# Editing a minibinder against a Paenibacillus acyl carrier protein

The target was an acyl carrier protein from Paenibacillus, one of a family of small proteins that shuttle growing acyl chains between enzymes. Its site was a mostly helical surface with a hydrophobic centre and an acidic flank. The binder was a helical minibinder of 94 residues. All structures and binding outcomes here were computed, not measured.

Target sequence: MNITTIVEDAIRKVLEVPENHPLNEGLLENGINSLRFIQLVIELELQLDIEFSDEYLSEDNLSTITIEEFSNYIINNFGISNQG

Starting binder sequence: SESEEEIAREAEEVFEILLRIIEELEEEYPGNPEVAQVADYLERRILRKAEEFEDEGEEGGSEEERRRILRFFYRLARNLPAIFADVEEEERQQ

Folding the sequences together gives this model.
């Protein structure tokens, strides 16, 4: 299971762009604003059968979060290994 | 104790404010499926956390957990304006 790829695909789904749409490093840089972040959380919770922490859901530093950092949060907090 | 009652009162007040804010978002944008999805998710999450808060107020519960839930409510309430702003911006662009 490759968490980064799953996150990238979920981002593309939320943005309604093609599967191969290029992505920037930052969530906000890609257009994941506060509304879309909740949509992204919803998608990933359903796909991975996890629940994001209260702290992360109420996070106010969205402007600085990268895809890598977001993916690492998921890996580190839910015991899911990043397997290529 | 007074501390426990005070925490419970604050939690109830913030909880009701959160639900009212989310309800207002839905009423302002009644045909927006993204708003409906996000509002439904947040309402469900908040209601479940309120239930957990009540459970932790029972004998054997954790005051630290109740304060953590109260902090979650406060932080969420502070972040909801950003969600409103993003919805407004997206509606304006459509």
């Amino acid at each position: 299971m490759n968490i980064t790829t799953i996150v990238e695909d979920a981002i593309r789904k939320v943005l309604e762009v093609p599967e191969n749409h290029p992505l920037n490093e930052g969530l906000l840089e890609n257009g994941i604003n506060s509304l879309r972040f909740i949509q992204l959380v919803i998608e990933l919770e359903l796909q991975l059968d996890i629940e994001f922490s209260d702290e992360y859901l109420s996070e106010d530093n969205l402007s600085t979060i990268t895809i890598e950092e977001f993916s690492n949060y998921i890996i580190n907090n839910f015991g899911i290994s990043n397997q290529g | 104790s007074e501390s426990e009652e005070e925490i419970a009162r604050e939690a109830e007040e913030v909880f009701e404010i959160l639900l009212r804010i989310i309800e207002e978002l839905e009423e302002e944008y009644p045909g927006n499926p993204e708003v409906a999805q996000v509002a439904d998710y947040l309402e469900r999450r908040i209601l479940r956390k309120a239930e957990e808060f009540e459970d932790e107020g029972e004998e054997g519960g954790s005051e630290e957990e109740r304060r953590r839930i109260l902090r979650f409510f406060y932080r969420l309430a502070r972040n909801l304006p950003a969600i409103f702003a993003d919805v407004e911006e997206e509606e304006r662009q459509q």

On the target, Leu35, Ile38, Ile42 and Leu57 formed the centre, and Glu45, Glu51, Asp54 and Glu55 the flank. Asn33, Ser34, Arg36 and Gln39 made up a polar rim. The binder met this surface with helices 2 and 3. Each variant was built on the current lead, initially the starting design, and compared with it.

## The central tyrosine and the interface edges

Computed against the starting design, Y41L with E90K was strongly negative for binding. Binder Tyr41, on helix 2, had rested against target Ile38, Ile42, Glu45 and Leu57 and hydrogen-bonded to Glu45. Binder Glu90, on helix 3, had made a hydrogen bond to target Asn33 and a salt bridge to Arg36. The variant could not be placed reliably, so its contacts were unknown. Leucine lacks the tyrosine's reach and hydroxyl, and lysine might repel target Arg36, so either edit could have been responsible. Neither was kept.

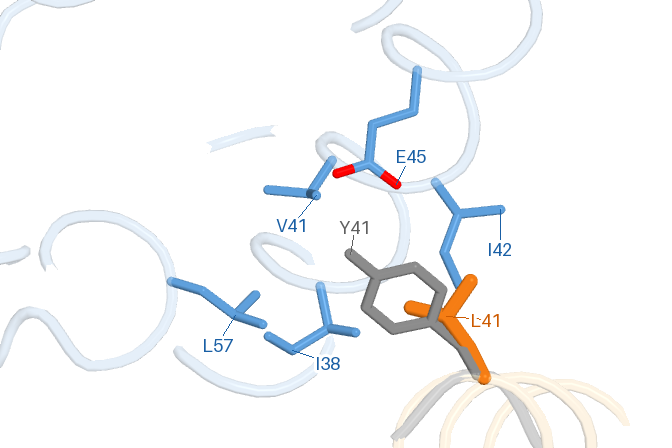
Y41L laid onto the earlier pose beside target Ile38, Val41, Ile42, Glu45 and Leu57, with the old side chain in gray, the new one in orange and target residues in blue. Throughout, dashed lines are the polar contacts of just the one model drawn; the description keeps to bonds found in a majority of the models.

R75A was predicted to leave the binder holding the target more tightly. Binder Arg75, on helix 3, had leaned on target Ser58, which the alanine only grazed. The contacts did not explain the gain, although a long, flexible side chain with no salt bridge to the target may have cost more to immobilize than it returned. This variant became the current lead.

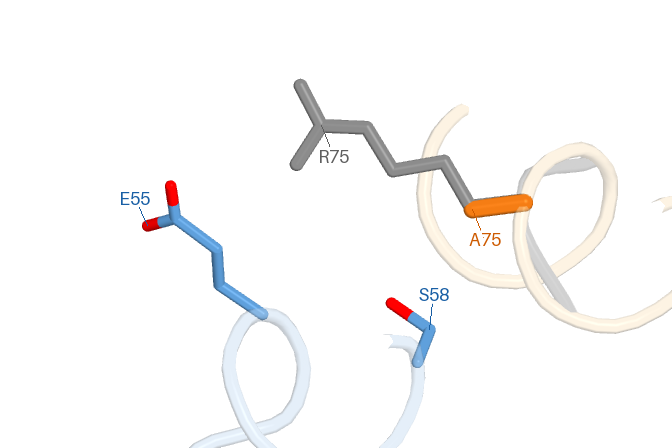
R75A with target Glu55 and Ser58.

Predicted engagement of the target by the R48H variant waned. Binder Arg48, on helix 2, had formed a salt bridge with target Glu51, whereas histidine found no lasting partner. The hydrogen bond from binder Glu90 to target Asn33 also disappeared. Being shorter and mostly neutral, histidine was probably a poor match for the acidic flank, and Arg48 was retained.

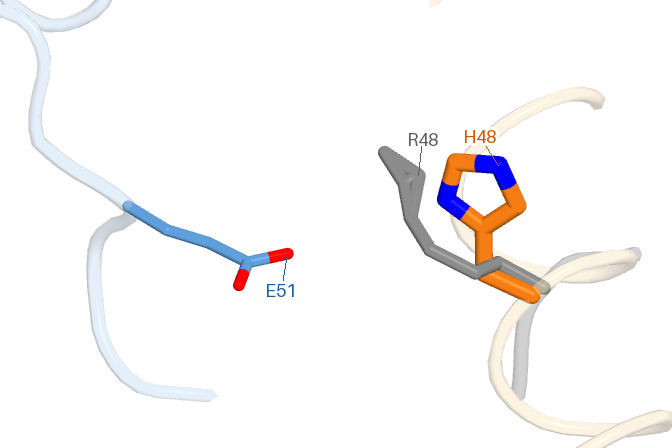
R48H with target Glu51.

In the variant combining Y41E and E90L, the modelled interaction with the target was greatly weakened. The binder adopted a different pose, in which its Glu41 touched target Leu35 and paired with Arg36, while its Leu90 made no stable contact in place of those with target Asn33 and Arg36. A carboxylate would be ill suited to the tyrosine's berth, among hydrophobic residues and beside target Glu45. That may have driven the shift, though the edits were not separated. Both were discarded.

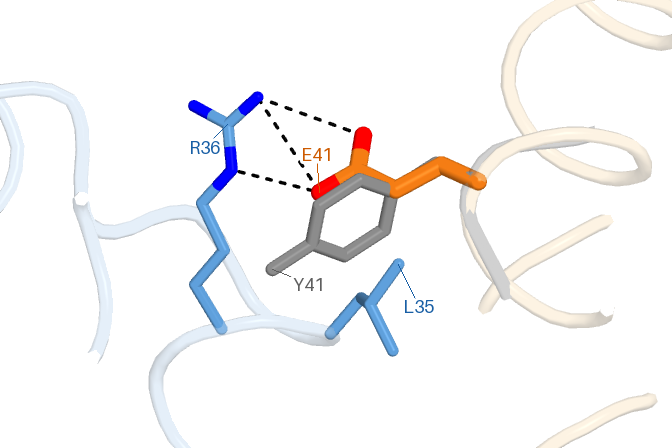
Y41E with target Leu35 and Arg36, the old binder laid onto the new pose.

## The polar rim and neighbouring Leu35 of the target

Carrying E34D and R44W, both on helix 2, the binder formed a predicted interaction stronger than that of the current lead. Binder Glu34 had lain against target Gln39, close to the like charge of Glu16. The shorter aspartate kept the Gln39 contact, added a hydrogen bond to it and formed a salt bridge with target Arg36. Binder Trp44 just brushed target Glu51, where the arginine had made no consistent contact, and binder Asp86 regained a hydrogen bond to target Ser34. The contacts pointed to a better-placed carboxylate at position 34, but could not exclude a contribution from the tryptophan. Both edits were carried forward.

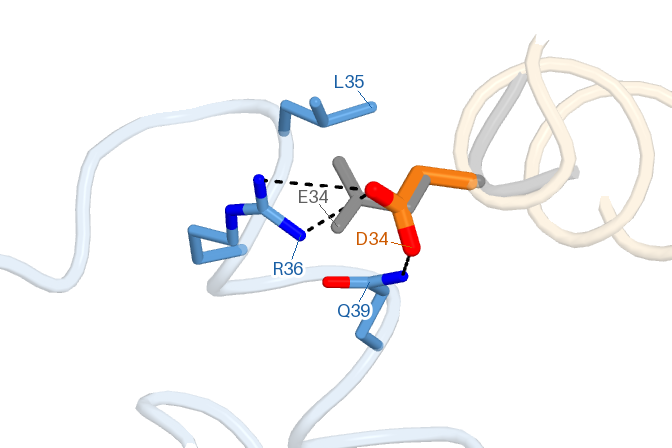
E34D with target Leu35, Arg36 and Gln39.

As a variant of the current lead, V87N was a much weaker predicted binder. Binder Val87, on helix 3, had sat against target Leu35, and asparagine did too. Elsewhere, binder Asp34 lost its salt bridge to target Arg36, and binder Lys49 and Phe72 lost their packing against target Asp54 and Leu57, respectively. An amide pressed against leucine probably gives up water without gaining hydrogen bonds, which may have unsettled the wider interface. Val87 stayed.

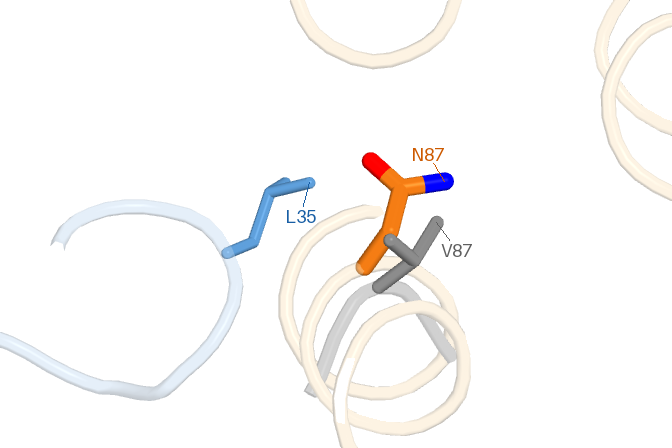
V87N with target Leu35.

## The acidic flank and the hydrophobic centre

Computed against the current lead, W44K with R45H was strongly negative for binding. Binder Arg45, on helix 2, had formed salt bridges with target Glu45, Glu51 and Asp54, lain along Glu51 and Leu57, and hydrogen-bonded to the Phe52 backbone. Histidine kept only the Leu57 contact, and binder Lys44 lost the tryptophan's light touch on target Glu51. Binder Asp34, Phe72 and Glu90 also lost contacts. Removing the arginine's charged network was the likelier cause, although neither edit was tested alone. The pair was dropped.

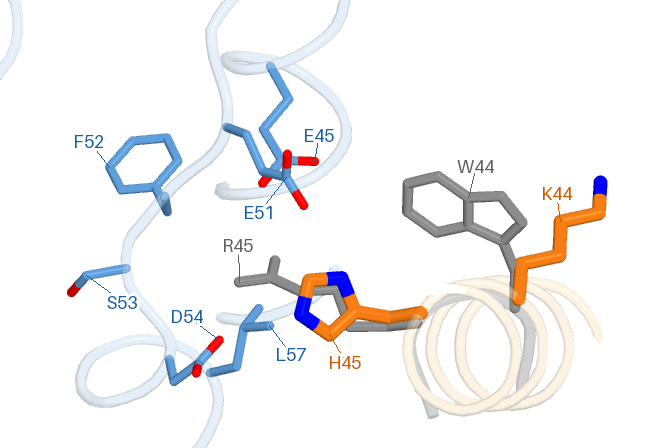
R45H and W44K with target Glu45, Glu51, Phe52, Ser53, Asp54 and Leu57.

Together, V38A and R68Y were expected to leave the binder attached far less tightly. Binder Val38, on helix 2, had contacted target Leu35 and Ile38, but alanine reached only the latter. Binder Arg68, on helix 3, had salt bridges to target Asp54 and Glu55 in the current lead, and tyrosine replaced these with packing and a hydrogen bond at Glu55. Reduced hydrophobic cover and lost charge pairing could both have mattered, and neither edit was kept.

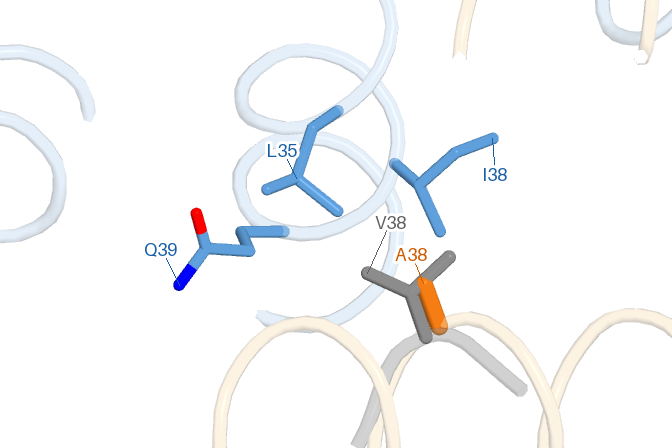
V38A with target Leu35, Ile38 and Gln39.

With L42N and R68K, predicted engagement of the target fell sharply. Binder Leu42, on helix 2, had only skimmed target Ile38, while binder Arg68 had paired with target Asp54 and Glu55. No dependable pose emerged to show new contacts. Lysine preserved the charge, so the polar asparagine may have disturbed hydrophobic packing around helix 2, but a need for arginine's reach remained possible. The current lead stood.

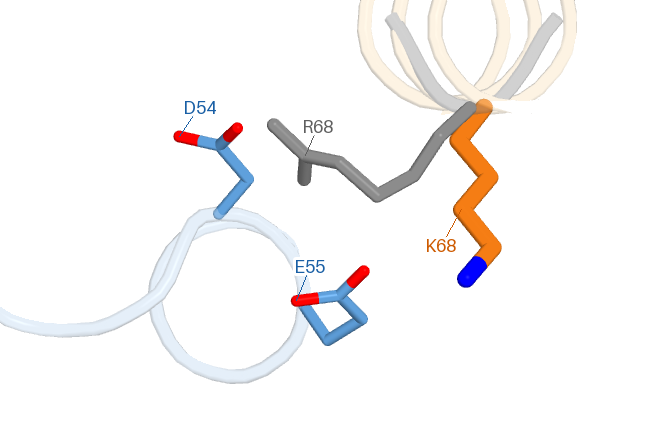
R68K laid onto the earlier pose, with target Asp54 and Glu55.

In the variant pairing L42N with F72P, the computed interaction was greatly weakened, and again the binder's placement was uncertain. Besides replacing the leucine near target Ile38, this variant removed the ring of binder Phe72, which had covered target Asp54, Leu57 and Ser58. Proline also lacks a backbone amide hydrogen and may have distorted helix 3. Because L42N was shared with the preceding variant, it could have contributed to both losses. These edits were set aside.

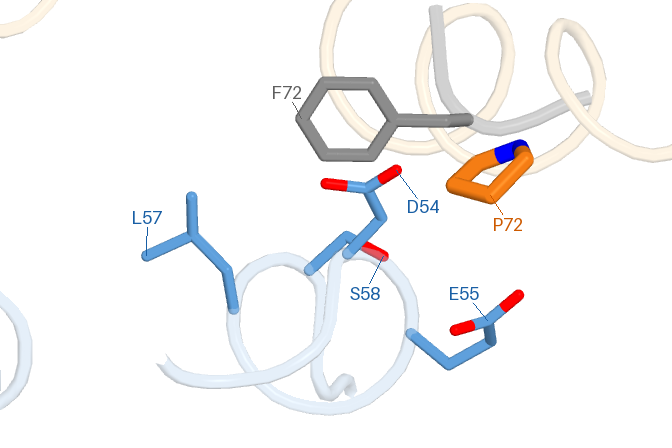
F72P laid onto the earlier pose, with target Asp54, Glu55, Leu57 and Ser58.

Carrying V38I and E90L, the binder formed a modelled interaction weaker than that of the current lead. Isoleucine contacted target Leu35 and Ile38 just as valine had, but binder Tyr41 lost its hold on target Ile38, possibly through crowding. Binder position 90 exchanged its polar bonds to target Asn33 and Arg36 for contact with Leu35. Binder Asp86 gained packing and a backbone hydrogen bond at target Leu35 while losing a hydrogen bond to Ser34. The new contacts apparently did not repay the losses, and the variant was not adopted.

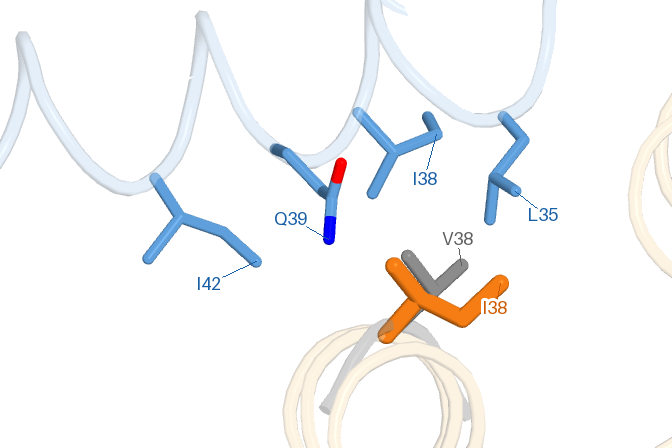
V38I with target Leu35, Ile38, Gln39 and Ile42.

As a single edit to the current lead, R45F gave a far weaker predicted binder. The arginine's network around target Glu45, Glu51 and Asp54 vanished, and the binder moved to another pose with the phenylalanine against target Ile42 and Leu46. This variant isolated position 45 and suggested, in line with the histidine variant, that a ring could not stand in for a long, positively charged side chain. Arg45 was retained.

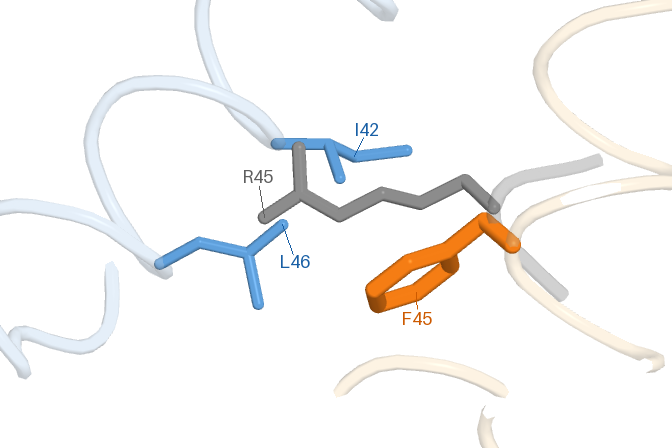
R45F with target Ile42 and Leu46, the old binder laid onto the new pose.

## Helix 3 and the margins of the site

Computed against the current lead, F72Y with D86T was strongly negative for binding. Binder Tyr72 still met target Asp54, but no longer Leu57 or Ser58. Further along helix 3, binder Thr86 stayed against target Asn33 without the aspartate's hydrogen bonds to the side chain and backbone of Ser34. The added hydroxyl may have displaced the ring, and threonine may be a poorer acceptor at the start of the target's helix. Their shares could not be separated, and both were discarded.

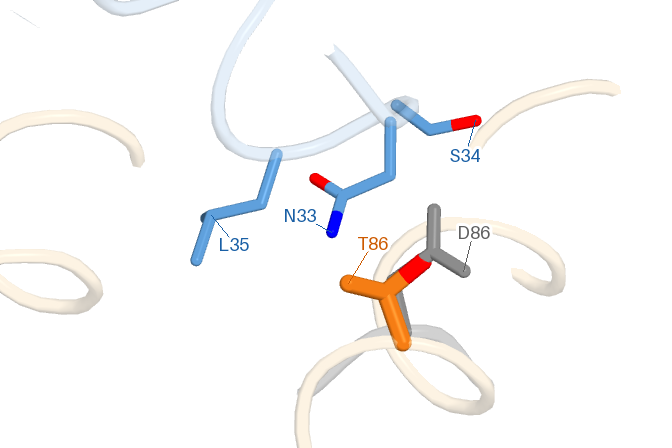
D86T with target Asn33, Ser34 and Leu35.

R68Y with E90D was predicted to leave the target less tightly bound. Binder Tyr68 touched and hydrogen-bonded to target Asp54, replacing the salt bridges to Asp54 and Glu55. Binder Asp90 kept the bridge to target Arg36 but lost the hydrogen bond to Asn33. Binder Lys49 also lost packing against target Asp54, and binder Phe72 and Asn79 lost contacts with target Ser58. Missing charge at position 68 and shorter reach at position 90 were both plausible causes. The current lead was unchanged.

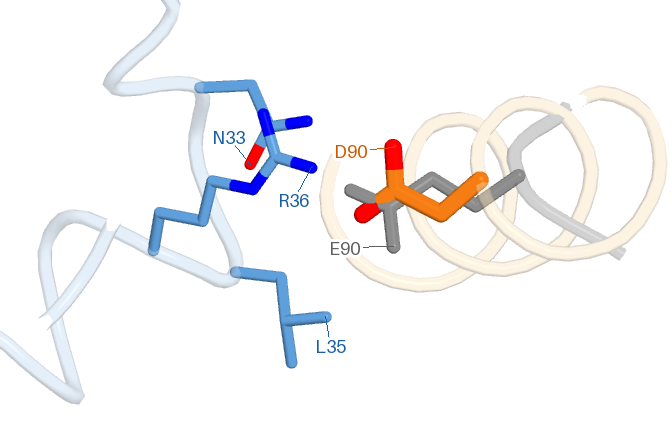
E90D with target Asn33, Leu35 and Arg36.

Predicted engagement of the target by the variant with K49R and N79L intensified. Binder Lys49, on helix 2, had packed and paired with target Asp54. Arginine did the same and also bridged to target Glu51, probably helped by its broader charged group. On helix 3, binder Leu79 traded the asparagine's hydrogen bond to the target Ser58 backbone for glancing contacts with Ser34, Ile38, Leu57 and Ser58. Binder Leu42 settled against target Ile38, while binder Asp86 lost its hydrogen bond to the target Ser34 side chain. Better charge pairing, a more hydrophobic centre or both could account for the gain, and this variant became the current lead.

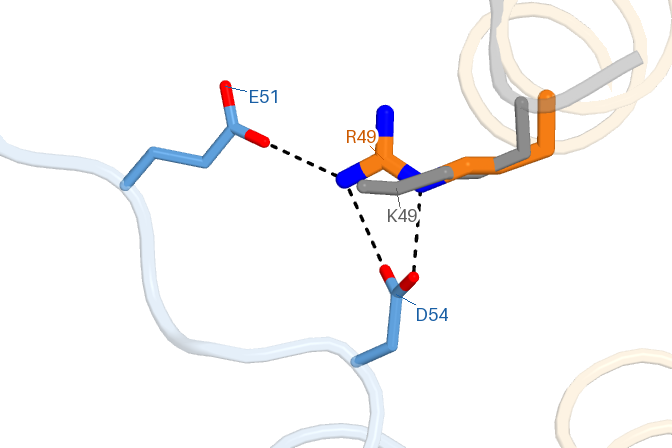
K49R with target Glu51 and Asp54.

As a variant of that lead, D34H was predicted to be about equally effective. Histidine preserved the packing and hydrogen bond between binder position 34 and target Gln39, and lay against target Arg36 instead of forming a salt bridge. It also removed a negative charge near target Glu16, so lost attraction and relieved repulsion may have roughly cancelled. Asp34 was kept.

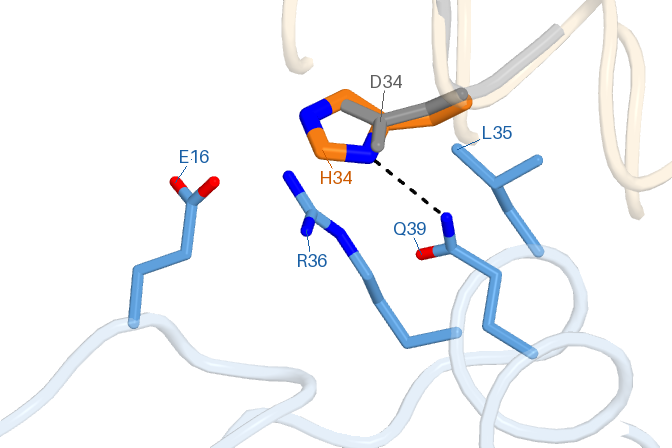
D34H with target Glu16, Leu35, Arg36 and Gln39.

## The whole interface

The best design carried E34D, R44W, K49R, R75A and N79L. Its predicted binding was far better than that of the starting design, and its interface was modelled with confidence.

Final binder sequence: SESEEEIAREAEEVFEILLRIIEELEEEYPGNPDVAQVADYLEWRILRRAEEFEDEGEEGGSEEERRRILRFFYALARLLPAIFADVEEEERQQ

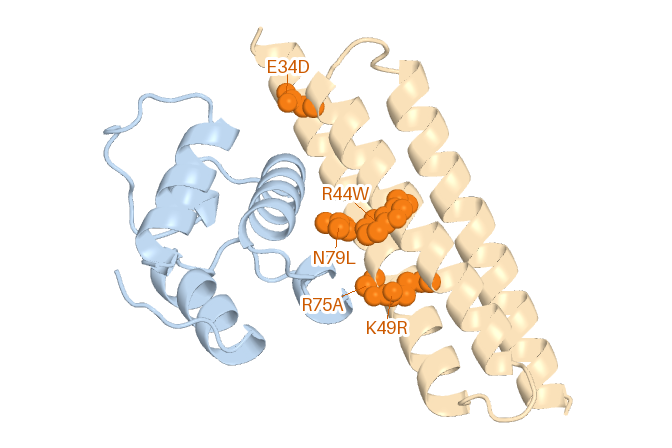
The whole final complex, with the target in pale blue, the binder in pale orange and the side chains that differ from the start as orange spheres.

The predictions favored a binder that covered the target's Leu35, Ile38, Ile42 and Leu57 with hydrophobic side chains: aromatic residues at binder positions 41 and 72, valines at 38 and 87, and leucine at 42. Against the acidic flank they favored arginines at binder positions 45, 48, 49 and 68. Single edits supported Arg45, Arg48 and Val87, whereas the other preferences rested on paired edits.

At the polar rim, the favored binder used Asp86 and Glu90 to engage target Asn33, Ser34 and Arg36. Binder position 34 accepted aspartate or histidine, each hydrogen-bonding to target Gln39, as did the unedited binder Gln37. Alanine was preferred to arginine at position 75, suggesting that positive charge was useful mainly where it reached an acid. The changes to avoid, by these predictions, were polar or charged replacements in the hydrophobic centre, rings in place of salt-bridging arginines, loss of the glutamate at position 90 and, probably, proline within helix 3.